# Designing a nanobody against a molybdopterin synthase sulfur carrier

The starting design is a 123-residue nanobody (VHH) modeled against the sulfur carrier subunit of molybdopterin synthase from Alteromonadaceae. It lies across the target's strands and reaches to its C-terminal tail. Nothing here is measured in a laboratory: every structure and every outcome is a computed prediction.

Target sequence: MKITIKTFAQTREITKTPSLELDVEEKATVASVMAKLQERDENWSLALDTSVLTACNHQLCEKDMVLCDGDEVAFFPPVTGG

Starting nanobody: EVQLVESGGGVVQPGGSLRLSCAASGFVSSNVVMYWYRQAAGIERELIAAIDDDGEAFYVDSVKGRFTISRDNSENTMYLQMNSLRAEDTGLYYCARLDYGPGGGYGDATSIWGQGTLVTVSS

Co-folded model of the target and the binder:
């Protein structure tokens, strides 16, 4: 199935990739997609550490969310506690 | 040395509306995500909405359709329009952003938080 990956702010700057389409297995999760992206290169590995925030179709989501064909998955920077 | 100041909190009846503001002072940075968090008594602070520098907005399910996040980069201000307020929305609302260092990654970043503005929804 195909999904769209979007990155924002510092995540976009680190990966230098605002958007891409990705072919993934049926029933892929946000976590499995992150793992696949982290294998692309060091920049993706750096950008998608475990603290990154994730959204599916403009709704903030957990990393165990199961994806559907045509879903948009967004990654953007965490905010750590103050 | 960025500082964030929230305003617009108050007391409203269920079904009412409030508009929160988050003004940034001291610094101007582009290409950052800004966030709204809320904290109810006895609960950990929870992320409720985020907006990127291009105005693309993201929400948790409990507020999607009722709250609208927006930003005005020329004024360094973010807003949260809260409609159809419920008792469960009562809490301290914080804005936040992450200031990045010149390097890569998030390890050099500094989290900047406001002091919060109180929203009370009571009948």

Numbering is sequential along each chain and follows no antibody scheme. Of the binder's three complementarity-determining regions (CDRs), CDR1 sets V33 and Y35 against target F76. CDR2 places D52 on target F8, spreads F58 over a largely nonpolar patch, and pairs D53 and D54 with target R12. In CDR3, Y100 and Y106 lie against target Q10 and P77, while S111 and framework residue W113 meet the tail.

Each mutant is compared with the parent, the best design so far. Its substitutions are carried forward only if it becomes the new parent.

## CDR2 and its surroundings

Bearing the D53R, Y59N and L98H substitutions, the binder is predicted to bind much less strongly. In the parent, D53 forms a salt bridge with target R12, Y59 makes backbone hydrogen bonds with target H58 and L60, and L98 grazes target P77 and P78. The mutant cannot be placed reliably. Repulsion between two arginines is plausible, but the three effects cannot be separated.

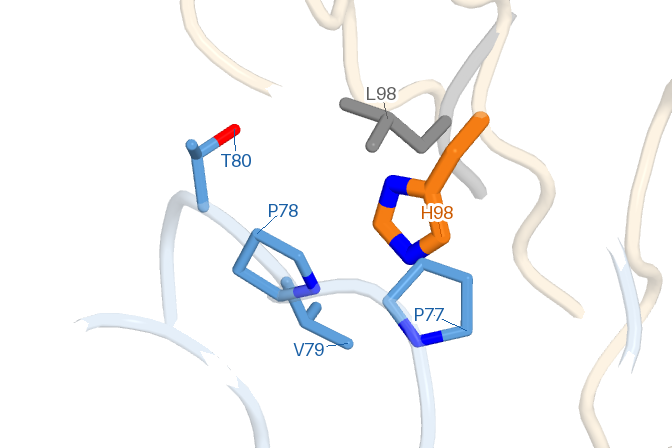
L98H is shown with target P77, P78, V79 and T80, the old side chain in gray, the new in orange and the target residues in blue. Each close-up shows one of several predicted models, with close polar atoms joined by dashes; only those that persist from model to model count as bonds in the text.

When D52N is modeled, the complex is destabilized. D52 rests against target F8, whereas the mutant's position is too uncertain to assign contacts. Asparagine keeps roughly the size and shape of aspartate, so removing the charge alone appears not to help.

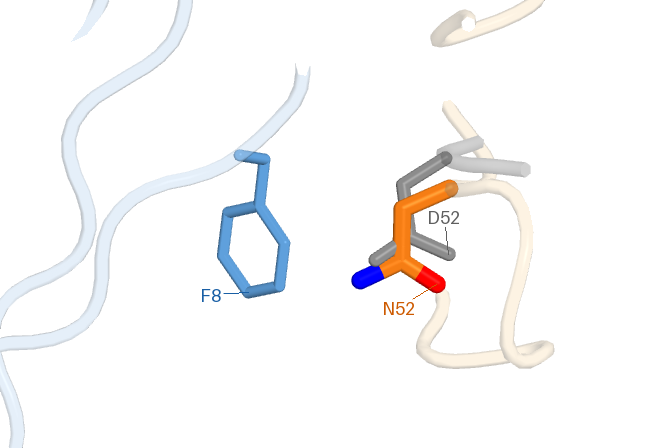
D52N is shown beside target F8.

With N31D, D52T and D54E together, the binder is predicted to outperform the parent, and it takes that role. Position 31 loses its hydrogen bond to target E13, and T52 keeps the contact with target F8. The longer E54 retains the bridge to target R12 while also reaching F8, and D53 gains packing and a hydrogen bond at target A9. This mutant alone cannot show which substitution matters.

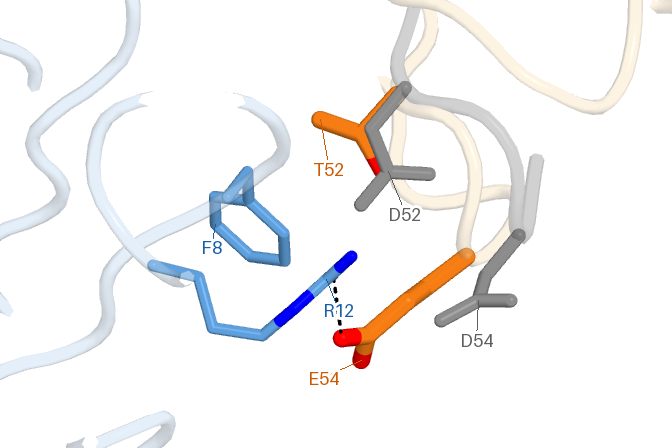
D54E and D52T are shown with target F8 and R12.

For the reversal T52D, the prediction is much worse binding. Threonine lies against target F8, but with aspartate no dependable arrangement emerges. This single change points to T52 as a contributor to the preceding gain, perhaps because its methyl group suits an aromatic neighbor better than a carboxylate does.

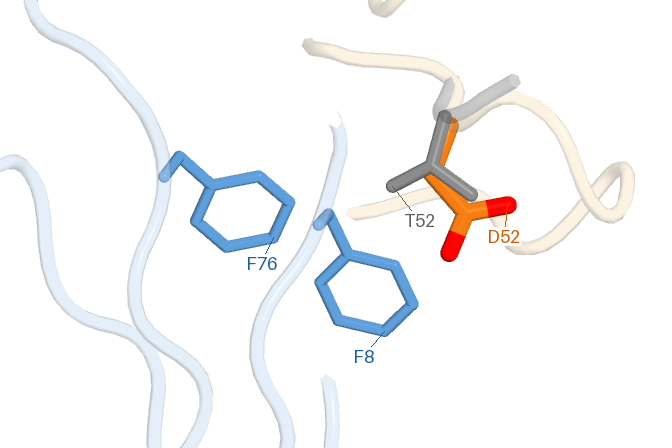
T52D is shown with target F8 and F76.

Binding under E54D is predicted to be preserved. Either acid touches target F8 and bridges to R12, and binder L98 picks up a contact with target P77. Side-chain length at 54 seems to matter little, and the parent keeps E54.

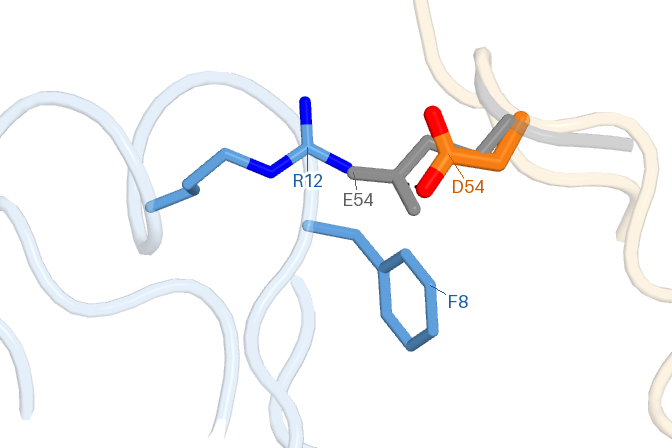
E54D is shown with target F8 and R12.

Carrying A57D, Y59F and Y106F, the binder is expected to bind less strongly. Positions 57 and 59 keep their hydrogen bonds, which use the binder's backbone. F106 retains most of the tyrosine's packing but loses contact with target D49 and, lacking a hydroxyl, the hydrogen bonds to target T11 and the A47 backbone. Binder D53 also releases target A9. These losses may contribute, though no substitution is isolated.

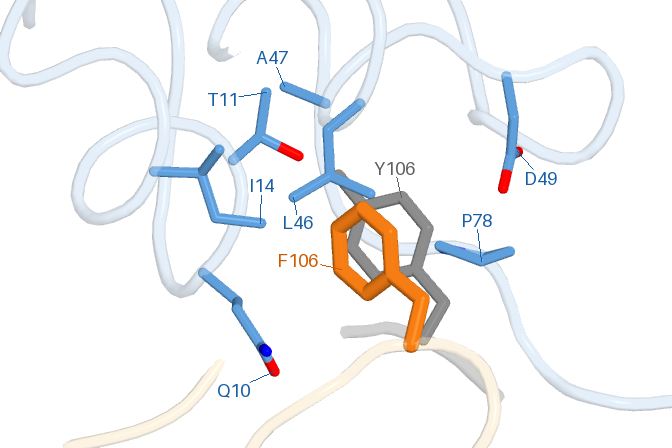
Y106F is shown among target Q10, T11, I14, A47, D49 and P78.

## The aromatic patch at target F8 and F76

When T52W is modeled, the complex is greatly destabilized. Threonine fits against target F8, while the tryptophan mutant has no trustworthy placement. The indole ring is probably too large for the space.

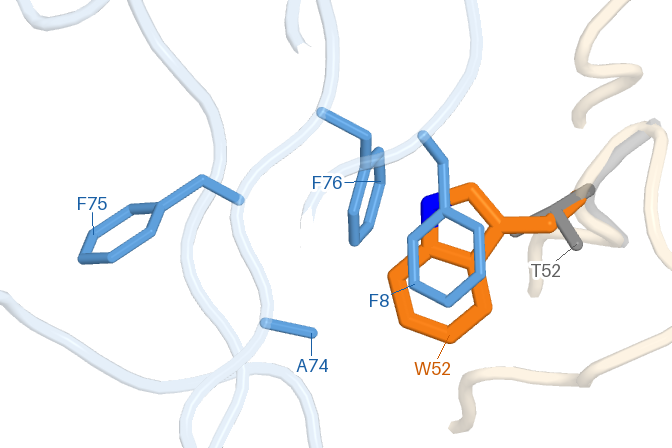
T52W, with the mutant laid onto the parent's pose, is shown with target F8, A74, F75 and F76.

With Y35L, T52L and S111F, the binder is predicted to fall far below the parent. The substitutions remove the Y35 ring from target L53, F76 and V79, enlarge the residue facing target F8, and delete hydroxyls at two positions that hydrogen-bond to target P77 and T80. Any of these could be costly, and the mutant's geometry is too uncertain to say which.

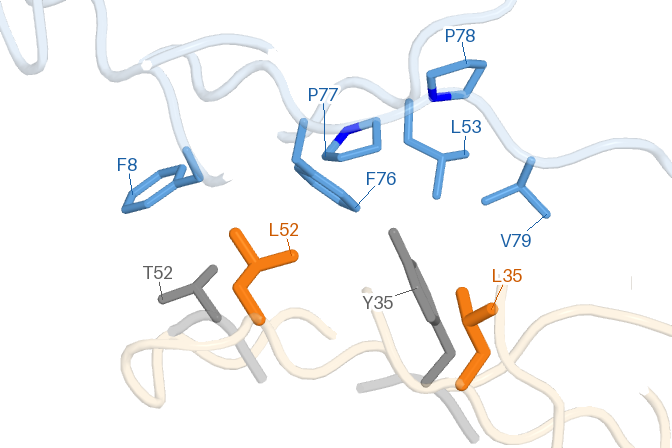
Y35L and T52L are shown with target F8, L53, F76, P77 and V79.

For T52V, the likely result is better binding, and this mutant becomes the parent. Valine keeps threonine's branched shape but replaces its hydroxyl with a methyl group, and it touches target F76 as well as F8. A better nonpolar fit apparently outweighs the loss of a hydrogen bond from binder S111 to target T80.

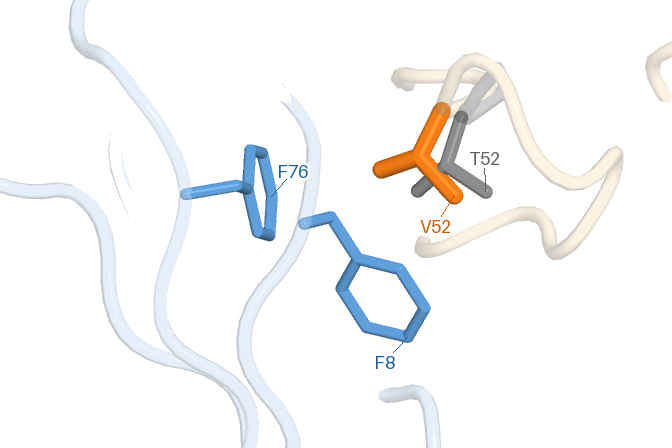
T52V is shown with target F8 and F76.

Binding under D31N, V33I and T110S is predicted to improve, and all three are carried forward. Positions 31 and 110 make no lasting contact before or after. V33 touches target F76, whereas I33, one carbon larger, also reaches A9 and P77. Nearby, binder L98 and Y100 gain packing, Y35 trades contact with target L53 for a hydrogen bond to the V79 backbone, and Y106 loses its bond to target T11. The contacts suggest a role for I33 without proving it.

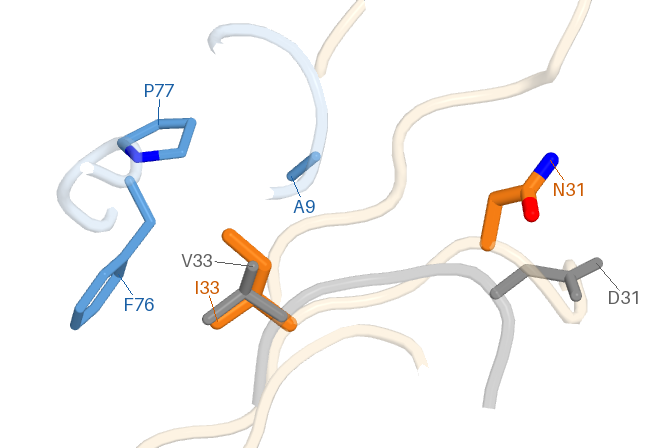
V33I and D31N are shown with target A9, F76 and P77.

## The rim of the interface

Bearing P102E, the binder is predicted to bind with about the same strength, so the parent stays. P102 only brushes target E13, and the glutamate finds no regular partner, as expected of a peripheral site. Elsewhere, binder E56 gains a salt bridge to target K6 and V52 loses contact with target F76.

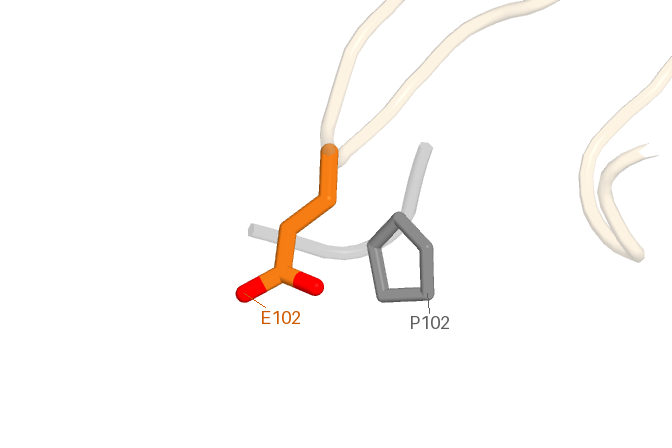
P102E is shown with the old binder laid onto the new pose and no target residue near enough to draw.

When N31D, D53Y and E54D are modeled together, the complex is strongly destabilized. Y53 keeps a hydrogen bond to the target A9 backbone, but neither it nor D54 bridges to target R12. Position 31 remains out of contact, while binder Y35 and A50 lose interactions. Because E54D alone is tolerated in an earlier parent, losing the charge at 53 is a reasonable, though unproven, explanation.

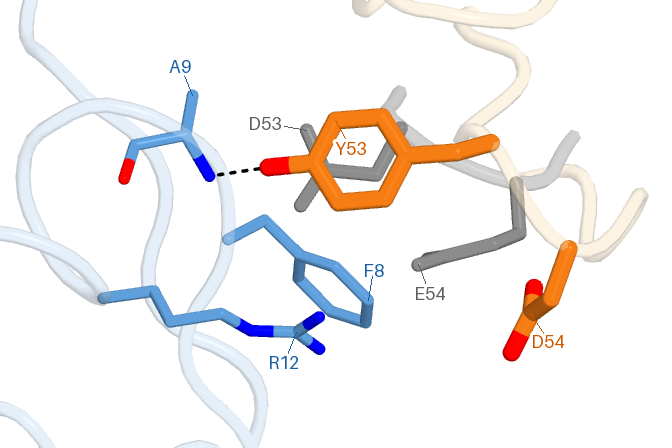
D53Y and E54D are shown with target F8, A9 and R12.

With S110T, the binder is predicted to surpass the parent, which it replaces. Neither residue holds a contact with the target, so the gain has no direct explanation. Threonine may influence the shape of CDR3. Elsewhere, binder E54 meets target F8, E56 bridges to target K6 and W113 bonds to the target T80 backbone, while Y35 loses its bond to target V79. The result suggests that the earlier T110S simply accompanied a helpful change.

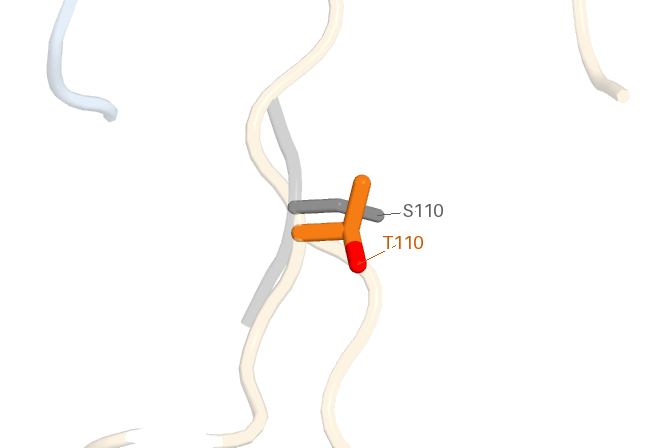
S110T is shown with no target residue close enough to draw.

## The central face of the target

For F58A, Y106N and I112F, the forecast is much worse binding. A58 still touches target H58 and L60 but cannot reach F8, A55, A74 or F76. N106 gives up the tyrosine's contact with target I14, and position 112 only skims target V79 either way. Binder D53 also loses its bridge to target R12. A gap left by the F58 ring is a plausible cause, although two aromatic residues are removed at once.

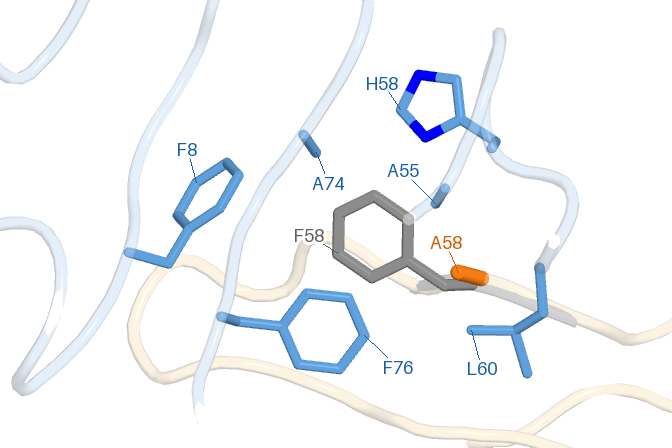
F58A is shown with target F8, A55, H58, L60, A74 and F76.

Binding under I33V, V52A and E54D is predicted to be severely impaired. All three side chains shrink. Where I33 packs against target A9, F76 and P77, V33 makes only glancing contacts. A52 still meets target F8, but D54 loses the bridge to target R12, and binder Y35, S111 and W113 lose contacts along the tail. Several small truncations seem to add up to a loose fit.

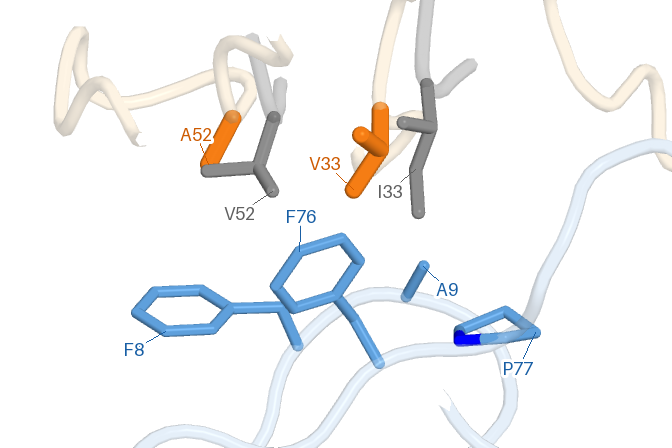
I33V and V52A are shown with target F8, A9, F76 and P77.

Carrying V52D, D53Y and L98Y, the binder is expected to bind far less strongly. D52 puts a carboxylate back against target F8, and Y53 forfeits the bridge to target R12. Y98 lies on target V79 and T80, whereas leucine rests on P77. New contacts from binder Y106 to target T11 and A47 do not compensate. The outcome agrees with earlier mutants at 52 and 53 but leaves the effect of Y98 unknown.

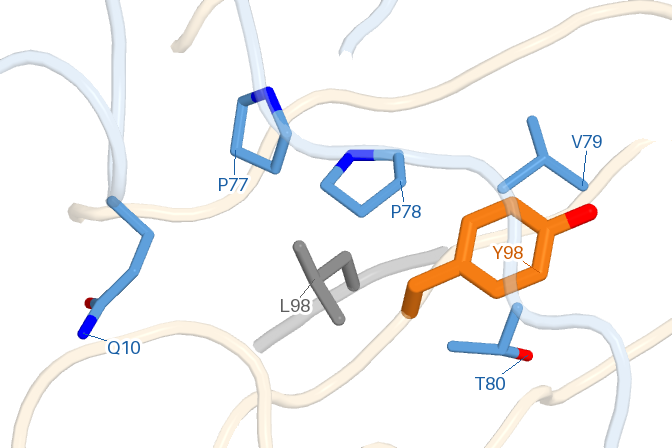
L98Y is shown with target Q10, P77, P78, V79 and T80.

## The target helix at R12 and E13

When Y100D is modeled, the complex is destabilized. Tyrosine covers target A9 and Q10 and hydrogen-bonds to R12. Aspartate loses these contacts and sits near target E13, while binder D53 loses its salt bridge. Lost packing and repulsion between like charges probably both contribute.

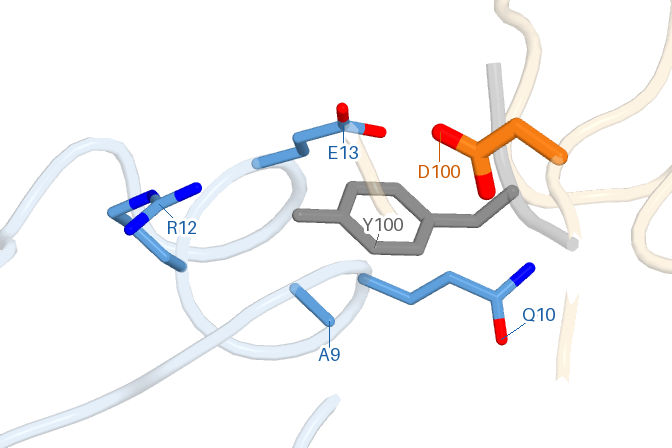
Y100D is shown with target A9, Q10, R12 and E13.

With E54D alone, the binder is predicted to perform like the parent, which is retained. Both acids contact target F8 and bridge to R12, and binder R45 gains a hydrogen bond to the target G82 backbone. The large losses in the triple mutants containing E54D therefore probably depend on their other substitutions.

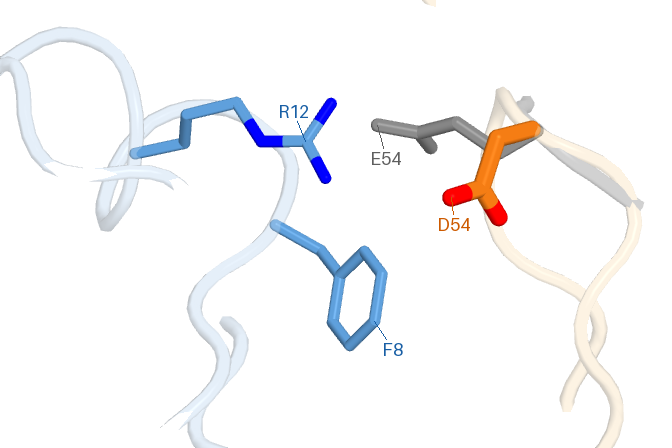
E54D is shown next to target F8 and R12.

## The whole interface

The best design overall is the parent established by S110T. It has a confidently modeled interface and is predicted to bind far better than the starting design. Because positions 31 and 110 return to their original residues, it differs only by V33I, D52V and D54E.

Final nanobody: EVQLVESGGGVVQPGGSLRLSCAASGFVSSNVIMYWYRQAAGIERELIAAIVDEGEAFYVDSVKGRFTISRDNSENTMYLQMNSLRAEDTGLYYCARLDYGPGGGYGDATSIWGQGTLVTVSS

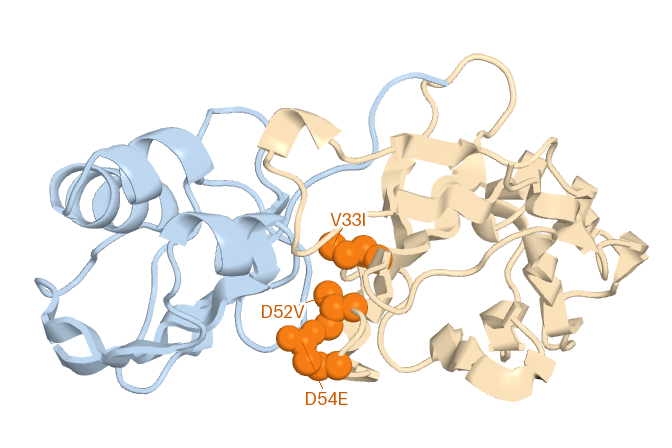
The final complex is shown with the target in pale blue, the binder in pale orange and the side chains that differ from the start as orange spheres.

The predictions favor a close nonpolar fit over target F8 and F76. The clearest case is binder position 52, where a small beta-branched side chain does best, valine ahead of threonine. Isoleucine at 33 and phenylalanine at 58 complete this surface, although their support comes from combined substitutions.

Around that core, the favored design offers target R12 two acids, D53 and either glutamate or aspartate at 54, and lays Y100 against the helix. It pairs the backbone of position 59 with target H58 and L60 and holds the tail with Y35, S111 and W113. Threonine is preferred to serine at 110 despite making no steady contact.

The predictions disfavor aspartate, asparagine or tryptophan at 52, aspartate at 100 near target E13, and combinations that remove the acid at 53 or trim the side chains covering the target's aromatic patch.